Scientist: The target is the pentacotripeptide-repeat region of a PRORP domain-containing protein from Mesangiospermae: MLKGYFRAGQIEEGWKFFLEMKKRRCEIDVATYTTVVHGLGVVGEVKRARKVFDEMVDKGVLPSVATYNALIQVLCKKDSVENAVSVFEEMLRKGYVPNSITFNVVIRGLCHKEQMEKAMEYMDMMRDNDCGPNVQTYNIVIRYFCDAGEIEKGLELLEKMSSENCLPNLDTYNILISSMFVRKKSDDMVVAGKLLIEMVDRGFMPRRLTFNRILDGLLLTGNQGFAKEILRLQTKCSRLPRQFKL

The starting design is a 69-residue minibinder: SARAMFRAVIGLFEDQLRDYRQELRDLDEADLRSGKGNDEHDKRTEEIHEEMDRVRGDLAIFMEIRAMF

Predicted complex (target, then binder):
Amino acid sequence: MLKGYFRAGQIEEGWKFFLEMKKRRCEIDVATYTTVVHGLGVVGEVKRARKVFDEMVDKGVLPSVATYNALIQVLCKKDSVENAVSVFEEMLRKGYVPNSITFNVVIRGLCHKEQMEKAMEYMDMMRDNDCGPNVQTYNIVIRYFCDAGEIEKGLELLEKMSSENCLPNLDTYNILISSMFVRKKSDDMVVAGKLLIEMVDRGFMPRRLTFNRILDGLLLTGNQGFAKEILRLQTKCSRLPRQFKL
Amino acid sequence: SARAMFRAVIGLFEDQLRDYRQELRDLDEADLRSGKGNDEHDKRTEEIHEEMDRVRGDLAIFMEIRAMF
Repeated sequence: MLKGYFRAGQIEEGWKFFLEMKKRRCEIDVATYTTVVHGLGVVGEVKRARKVFDEMVDKGVLPSVATYNALIQVLCKKDSVENAVSVFEEMLRKGYVPNSITFNVVIRGLCHKEQMEKAMEYMDMMRDNDCGPNVQTYNIVIRYFCDAGEIEKGLELLEKMSSENCLPNLDTYNILISSMFVRKKSDDMVVAGKLLIEMVDRGFMPRRLTFNRILDGLLLTGNQGFAKEILRLQTKCSRLPRQFKL
Repeated sequence: SARAMFRAVIGLFEDQLRDYRQELRDLDEADLRSGKGNDEHDKRTEEIHEEMDRVRGDLAIFMEIRAMF
């Protein structure tokens, strides 16, 4: 609490400095405006962030893609996703080319508001532009399907990302496996064991707790043969000289 | 001063991520010590990862801003 308050106080001091620059009629560039828009968004000052954005436009300072990304992020987190979509559409009308960060921000906002069908439409739009979905895009959508209990859709997305030469990372596997621990269906432990093997085959090092929980689940559900296979894998991994952090 | 503000904000995000990573380690150590999983720890772990994803999103935008300087 107090630590977060000190961090917010530093942003508030930056805001006071920005106001002093305006009072002294200092020339303010796009990078400074963008920094202020983003910082105000971080502390939840949505109205001030929008006013700063409008001021930069009124003063003839041209927003960048980063400026739009900062404003869209603020709107997705602290306002409405509908307003964020409106700004995204304005960005397109003005001839800006959204980047992967732009799409990921909008997609995350839509997922958070449980508008998954529209989030998938924005993923399709990424594919039609020169910035196809990246691993962060897939992880966002996979996480929200898993949080909704739709783990099967998350598994379909894992397969799809591989077919598009978008390689899963450690977070991808941990999202899926962790959701199975929360859901606690008996058949899930077999699927989790298969994902664990795939993780190791891709060069990732699962945590010991992950191995132990999957082993326990396989044994409790009568999958002794597969449990022995996972135990052999765990033993092999413990002999490696280096491990990835989870 | 813009550079000072930039460094302070990056530090804020990195401190948040570091604190979350420590909490994840604490939860893992508790579960490992007990020898089994814990439903409240599993839920908290999912919450922490969701918050870290948000912080990473903020940091990614701020790194775009840094590139403008």

How does it sit?

Colleague: Its two helices lie against a mostly helical surface. The second runs past target R143, Q73 and H38, while the first reaches target K3, R7 and L209. Every structure and binding effect we discuss is computed, not measured.

Scientist: Call the best design at each point the parent sequence. One mutant combines L32F and E64D. Binder L32 grazes target R208 and N212; E64 rests against target A66 and I101 and hydrogen-bonds to N69 and N99. Harmful or helpful?

Colleague: Very harmful, the predictions say, and no reliable bound arrangement emerges. Aspartate may be too short to reach both asparagines, though either replacement could be responsible.

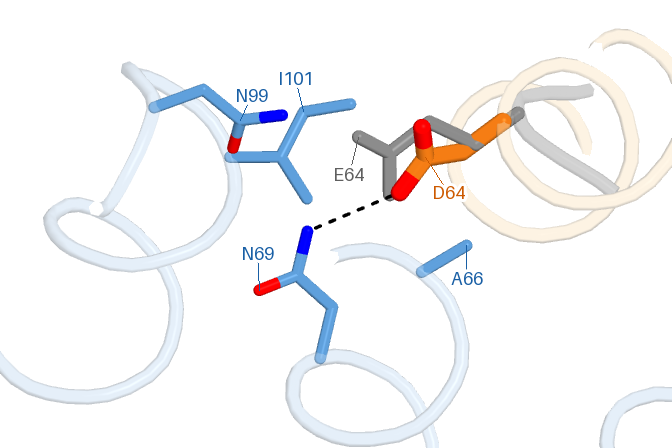
Binder E64D near target A66, N69, N99 and I101, with the old side chain gray, the new one orange and target residues blue. Throughout, dashed lines are the polar contacts of just the one model drawn; some don't hold up in repeat predictions, and the text doesn't count them.

Scientist: E64L changes that same glutamate, and F69N replaces a ring lying against target A31. True or false: together they change binding very little.

Colleague: False; predicted binding deteriorates sharply, leaving the binder's placement uncertain. Leucine cannot make glutamate's side-chain hydrogen bonds, and asparagine offers less nonpolar surface, so both may contribute.

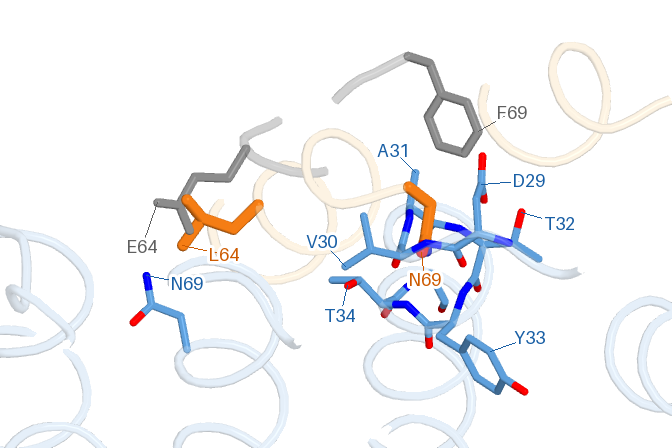
Binder E64L and F69N, overlaid on the earlier design's pose, near target A31, T34 and N69.

Scientist: Binder A8 brushes target Q10, and I65 nestles against target T34, T35 and H38. Might A8L with I65Q bind more poorly?

Colleague: Yes, much poorer binding is expected, with no dependable pose. A polar amide probably suits that snug patch badly, although A8L could share the blame.

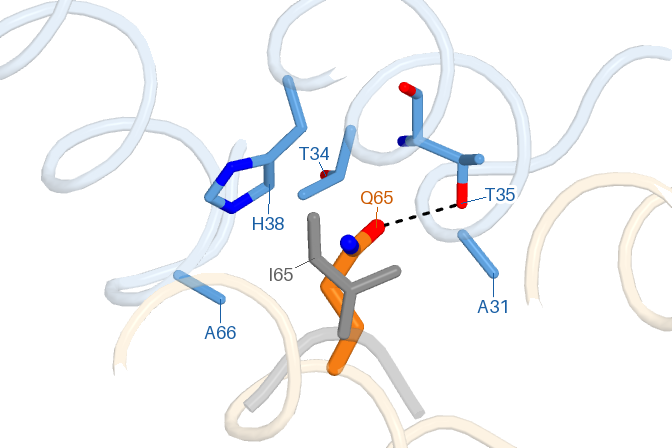
Binder I65Q beside target T34, T35 and H38.

Scientist: Would I65N alone, at that same patch, tighten or loosen the grip?

Colleague: Loosen it greatly, by prediction. There are no trustworthy new contacts to inspect, but this isolated replacement suggests the threonines and histidine favor a hydrophobic neighbor.

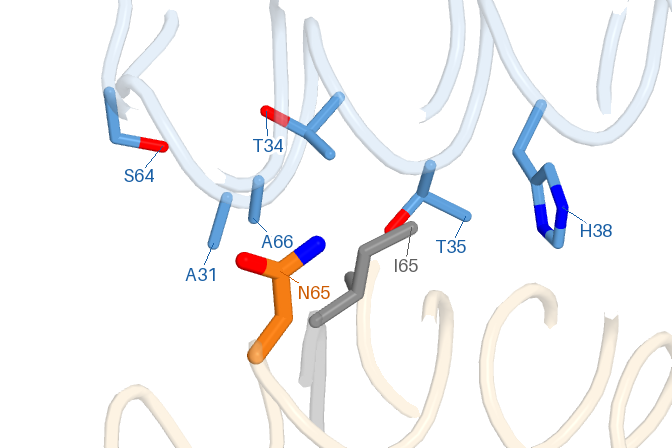
Binder I65N beside target T34, T35, H38 and A66.

Scientist: Binder D31 leans on target L209, and E64 holds the two target asparagines. Is D31N with E64S predicted to strengthen or weaken binding?

Colleague: To weaken it severely, without a convincing docking position. Serine probably falls short of the asparagines, though the effect of D31N isn't separated out.

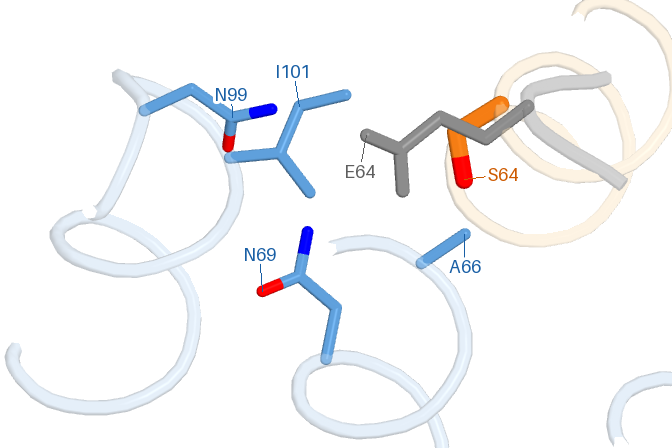
Binder E64S near target A66, N69, N99 and I101.

Scientist: Binder S1 has no lasting contact with the target. Is S1F harmful or helpful?

Colleague: Harmful, apparently. Predicted binding falls and the pose becomes uncertain. The contacts don't explain why.

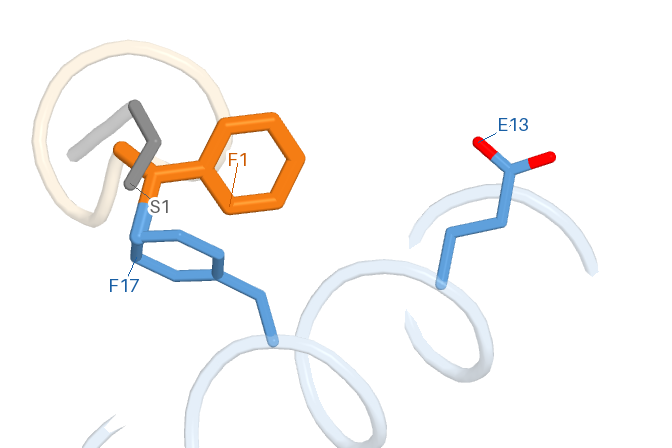
Binder S1F near target E13 and F17.

Scientist: Binder F6 also lacks a steady partner. True or false: F6L changes binding very little.

Colleague: False; predicted binding improves, and this becomes the parent sequence. L6 lightly touches target T35. Binder D58 gains packing against target H38 and V42, and binder F62 against V42, while binder M68 loses target T34. Perhaps the smaller side chain lets the helices settle closer.

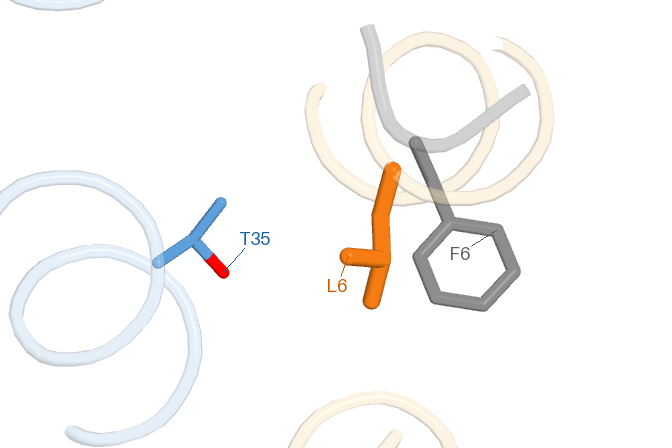
Binder F6L beside target T35.

Scientist: E64Q keeps the length of the glutamate that bonds to target N69 and N99. Might this mutant bind more poorly?

Colleague: Yes, far poorer binding is expected. Q64 retains target A66, I101 and N69 but loses the N99 hydrogen bond, and binder L12 leaves target R7. Length alone seems insufficient: the site probably wants both accepting oxygens of a carboxylate.

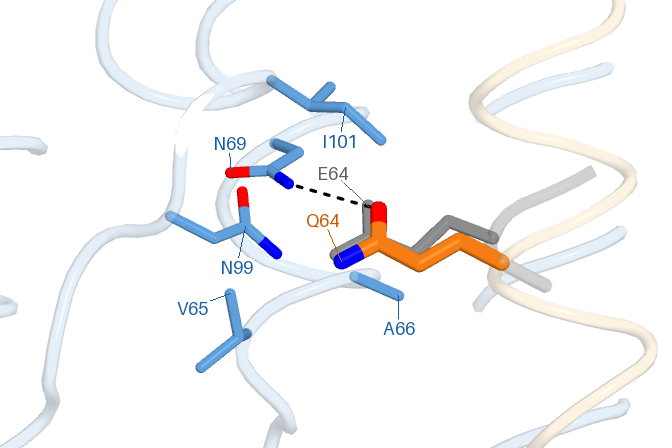
Binder E64Q among target A66, N69, N99 and I101.

Scientist: Binder M5 skims target Q10 and E13. Binder D58 contacts target H38 and V42, hydrogen-bonds to Q73 and forms a salt bridge with K77. Would M5T with D58S tighten or loosen the grip?

Colleague: Loosen it considerably, as modelled. T5 just reaches target G14. S58 keeps the Q73 bond and a backbone hydrogen bond with H38, but loses the packing and salt bridge. That loss is a plausible cause, although M5T may contribute.

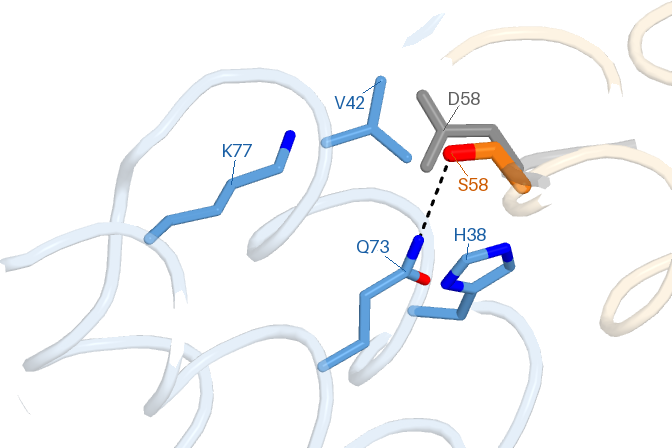
Binder D58S near target H38, V42, Q73 and K77.

Scientist: M5G removes that lightly engaged methionine, and F62L replaces the ring against target H38 and V42. Is the pair predicted to strengthen or weaken binding?

Colleague: Neither; predicted binding stays about the same, and the parent sequence stands. G5 makes no stable contact, and L62 keeps only H38. Binder D58 changes how it bonds to H38 and loses V42. Neither the methionine nor the ring seems essential here.

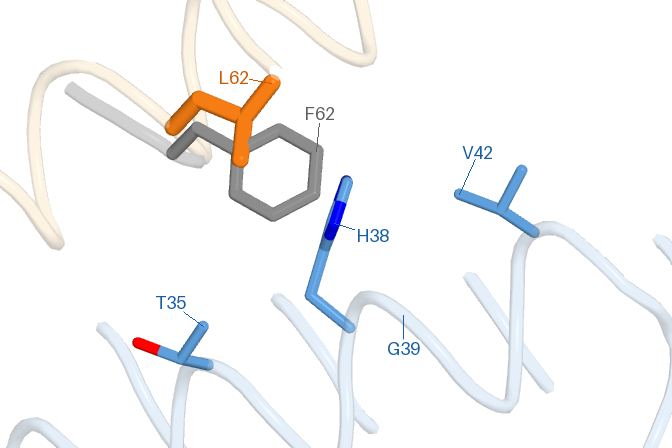
Binder F62L near target T35, H38, G39 and V42.

Scientist: Then is F62Y, adding a hydroxyl to that same ring, harmful or helpful?

Colleague: Very harmful, according to the prediction, which yields no credible pose. Since leucine appears tolerated, the hydroxyl may crowd the site or be buried without a partner.

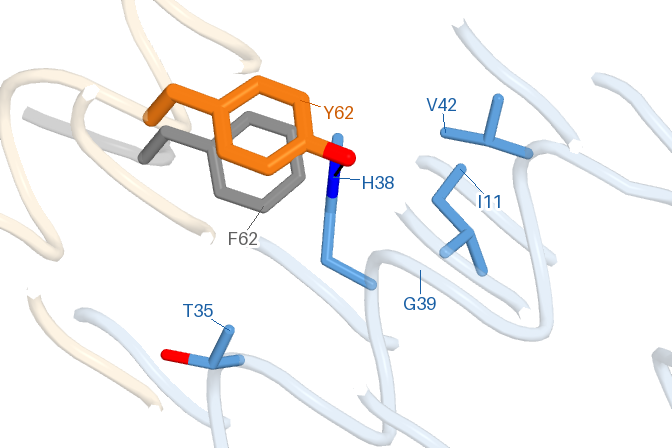
Binder F62Y near target I11, H38 and V42.

Scientist: Binder E50 sits near target D147, another negative charge, and binder R54 has no consistent contact. True or false: E50I with R54W changes binding very little.

Colleague: False; computed binding improves, and both join the parent sequence. W54 spreads across target Q73, C76, K77, R108 and H112, while I50 grazes target R143, Y144 and D147. Among other shifts, binder M5 gains target G14, and binder R56 loses a salt bridge to target D171. Covering that surface and relieving repulsion could both help.

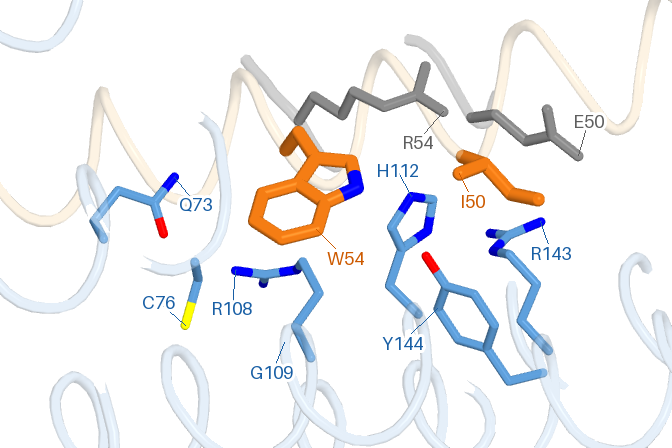
Binder R54W and E50I near target Q73, C76, R108, H112, R143 and Y144.

Scientist: Binder D31 touches target L209, and I61 sits among target H38, N69, A70 and Q73. Might D31A with I61E bind more poorly?

Colleague: Yes, much poorer binding is expected, and the binder can't be placed reliably. Burying a charge where isoleucine fits is the likely cost, though D31A isn't ruled out.

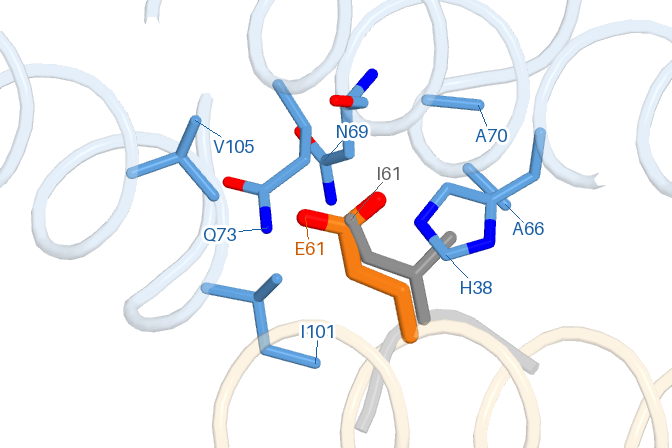
Binder I61E among target H38, N69, A70 and Q73.

Scientist: Binder F13 now rests on target V42, and G37, in the binder's loop, brushes target R213. Would F13L with G37Q tighten or loosen the grip?

Colleague: Tighten it greatly, by prediction, so both are carried forward. L13 keeps V42, while Q37 lies along R213 and hydrogen-bonds to the backbone of target F181. Binder L12, D15 and D28 gain packing on target G4, K3 and L209, respectively. Glutamine may anchor the loop while leucine eases the first helix into place, but their shares are unknown.

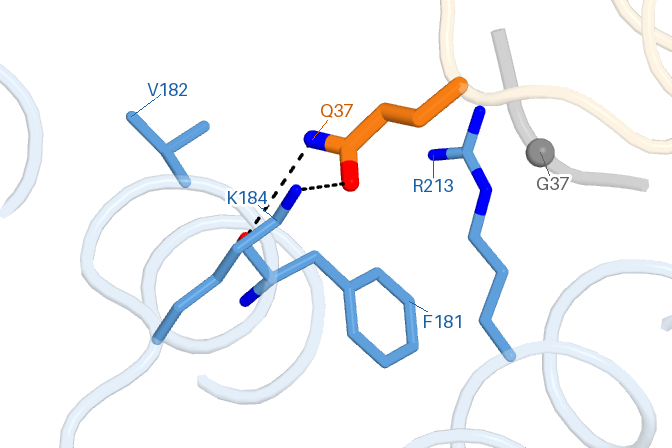
Binder G37Q near target F181, V182, K184 and R213.

Scientist: Binder E46 is also near target D147, and W54 covers its broad patch. Is E46K with W54Y predicted to strengthen or weaken binding?

Colleague: Neither; predicted binding is similar, so neither is kept. K46 scarcely reaches D147. Y54 loses packing on target Q73 and C76, but keeps K77, R108 and H112 and adds a hydrogen bond to H112. Another aromatic seems workable, unless the charge reversal masks a loss.

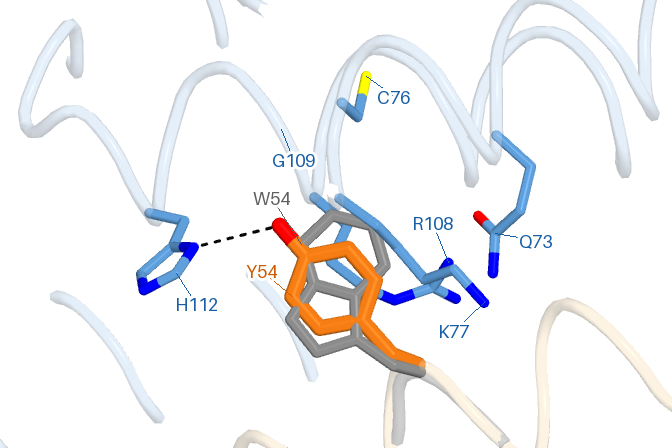
Binder W54Y near target Q73, C76, K77, R108 and H112.

Scientist: Binder D31 now pairs with target R213 as well as touching L209, while F62 only skims target H38. Is D31E with F62Q harmful or helpful?

Colleague: Neither, apparently; modelled binding holds, and the parent sequence stays. E31 preserves both contacts, and Q62 rests against H38 and hydrogen-bonds to it. The first replacement conserves charge, and flexible glutamine may fit where rigid tyrosine struggles, though their parent sequences differ.

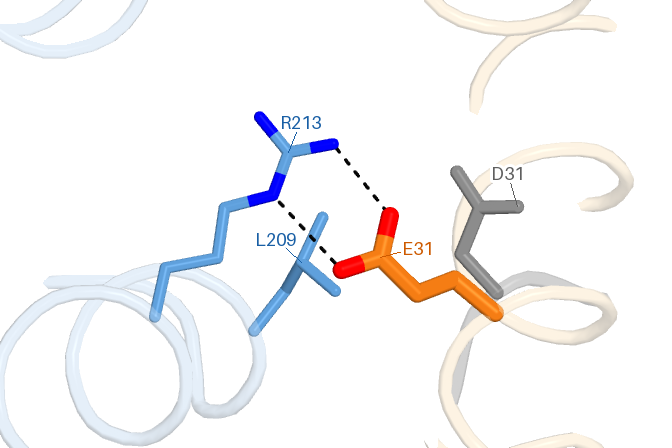
Binder D31E beside target L209 and R213.

Scientist: Binder M5 is now tucked against target I11, G14, T35 and V36. True or false: M5K changes binding very little.

Colleague: False; predicted binding deteriorates. K5 merely grazes target E13, and binder A2 and L6 lose target T32 and T35. Methionine looks dispensable in an earlier parent sequence, but here it fills a largely nonpolar pocket that probably disfavors a charge.

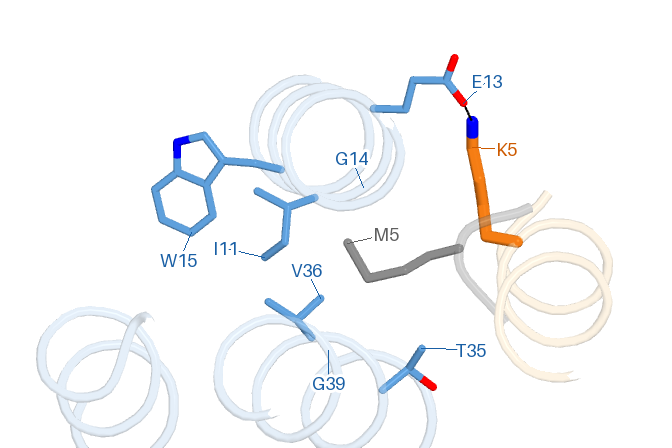
Binder M5K near target I11, E13, G14, T35 and V36.

Scientist: Binder I61 fits among target H38, N69, A70 and Q73, and E64 bonds to target N69 and N99. Would I61A with E64P tighten or loosen the grip?

Colleague: Loosen it drastically, in the prediction. A61 retains only N69, and P64 just brushes target I101. Lost packing and hydrogen bonds probably both matter, and proline may also distort the helix.

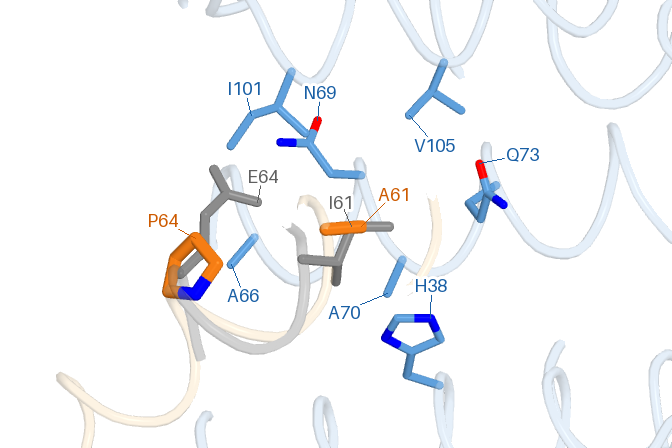
Binder I61A and E64P near target H38, N69, A70, Q73 and I101.

Scientist: Which design ranks best overall?

Colleague: The one carrying F6L, F13L, G37Q, E50I and R54W, with a confidently modelled interface and far better predicted binding than the start: SARAMLRAVIGLLEDQLRDYRQELRDLDEADLRSGKQNDEHDKRTEEIHIEMDWVRGDLAIFMEIRAMF

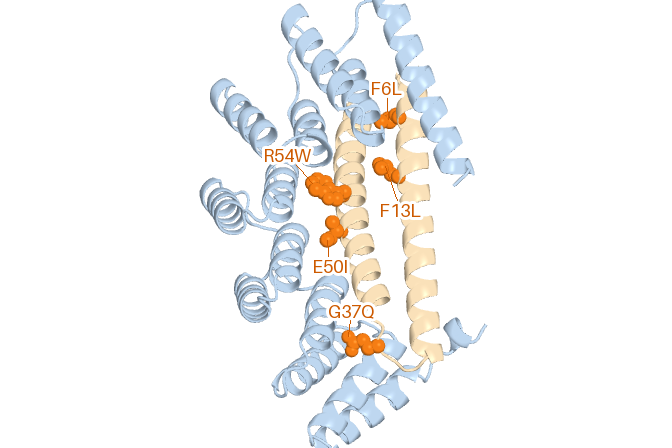
The whole final complex, with the target pale blue, the binder pale orange and side chains that differ from the start as orange spheres.

Scientist: So what does this target want from a binder?

Colleague: The predictions most clearly favor glutamate at binder position 64, bridging target N69 and N99, and a hydrophobic side chain at 65, against target T34, T35 and H38. Single replacements also favor leucine over phenylalanine at 6 and methionine over lysine at 5.

With less certainty, paired replacements favor isoleucine at 61, aspartate at 58 for target K77, an aromatic at 54 together with isoleucine at 50, and glutamine at 37 together with leucine at 13.

The predictions argue against shortening or neutralizing binder E64, putting polar or charged groups at 61 or 65, or placing phenylalanine at 1. Position 62 appears to accept leucine or glutamine, but tyrosine is best avoided.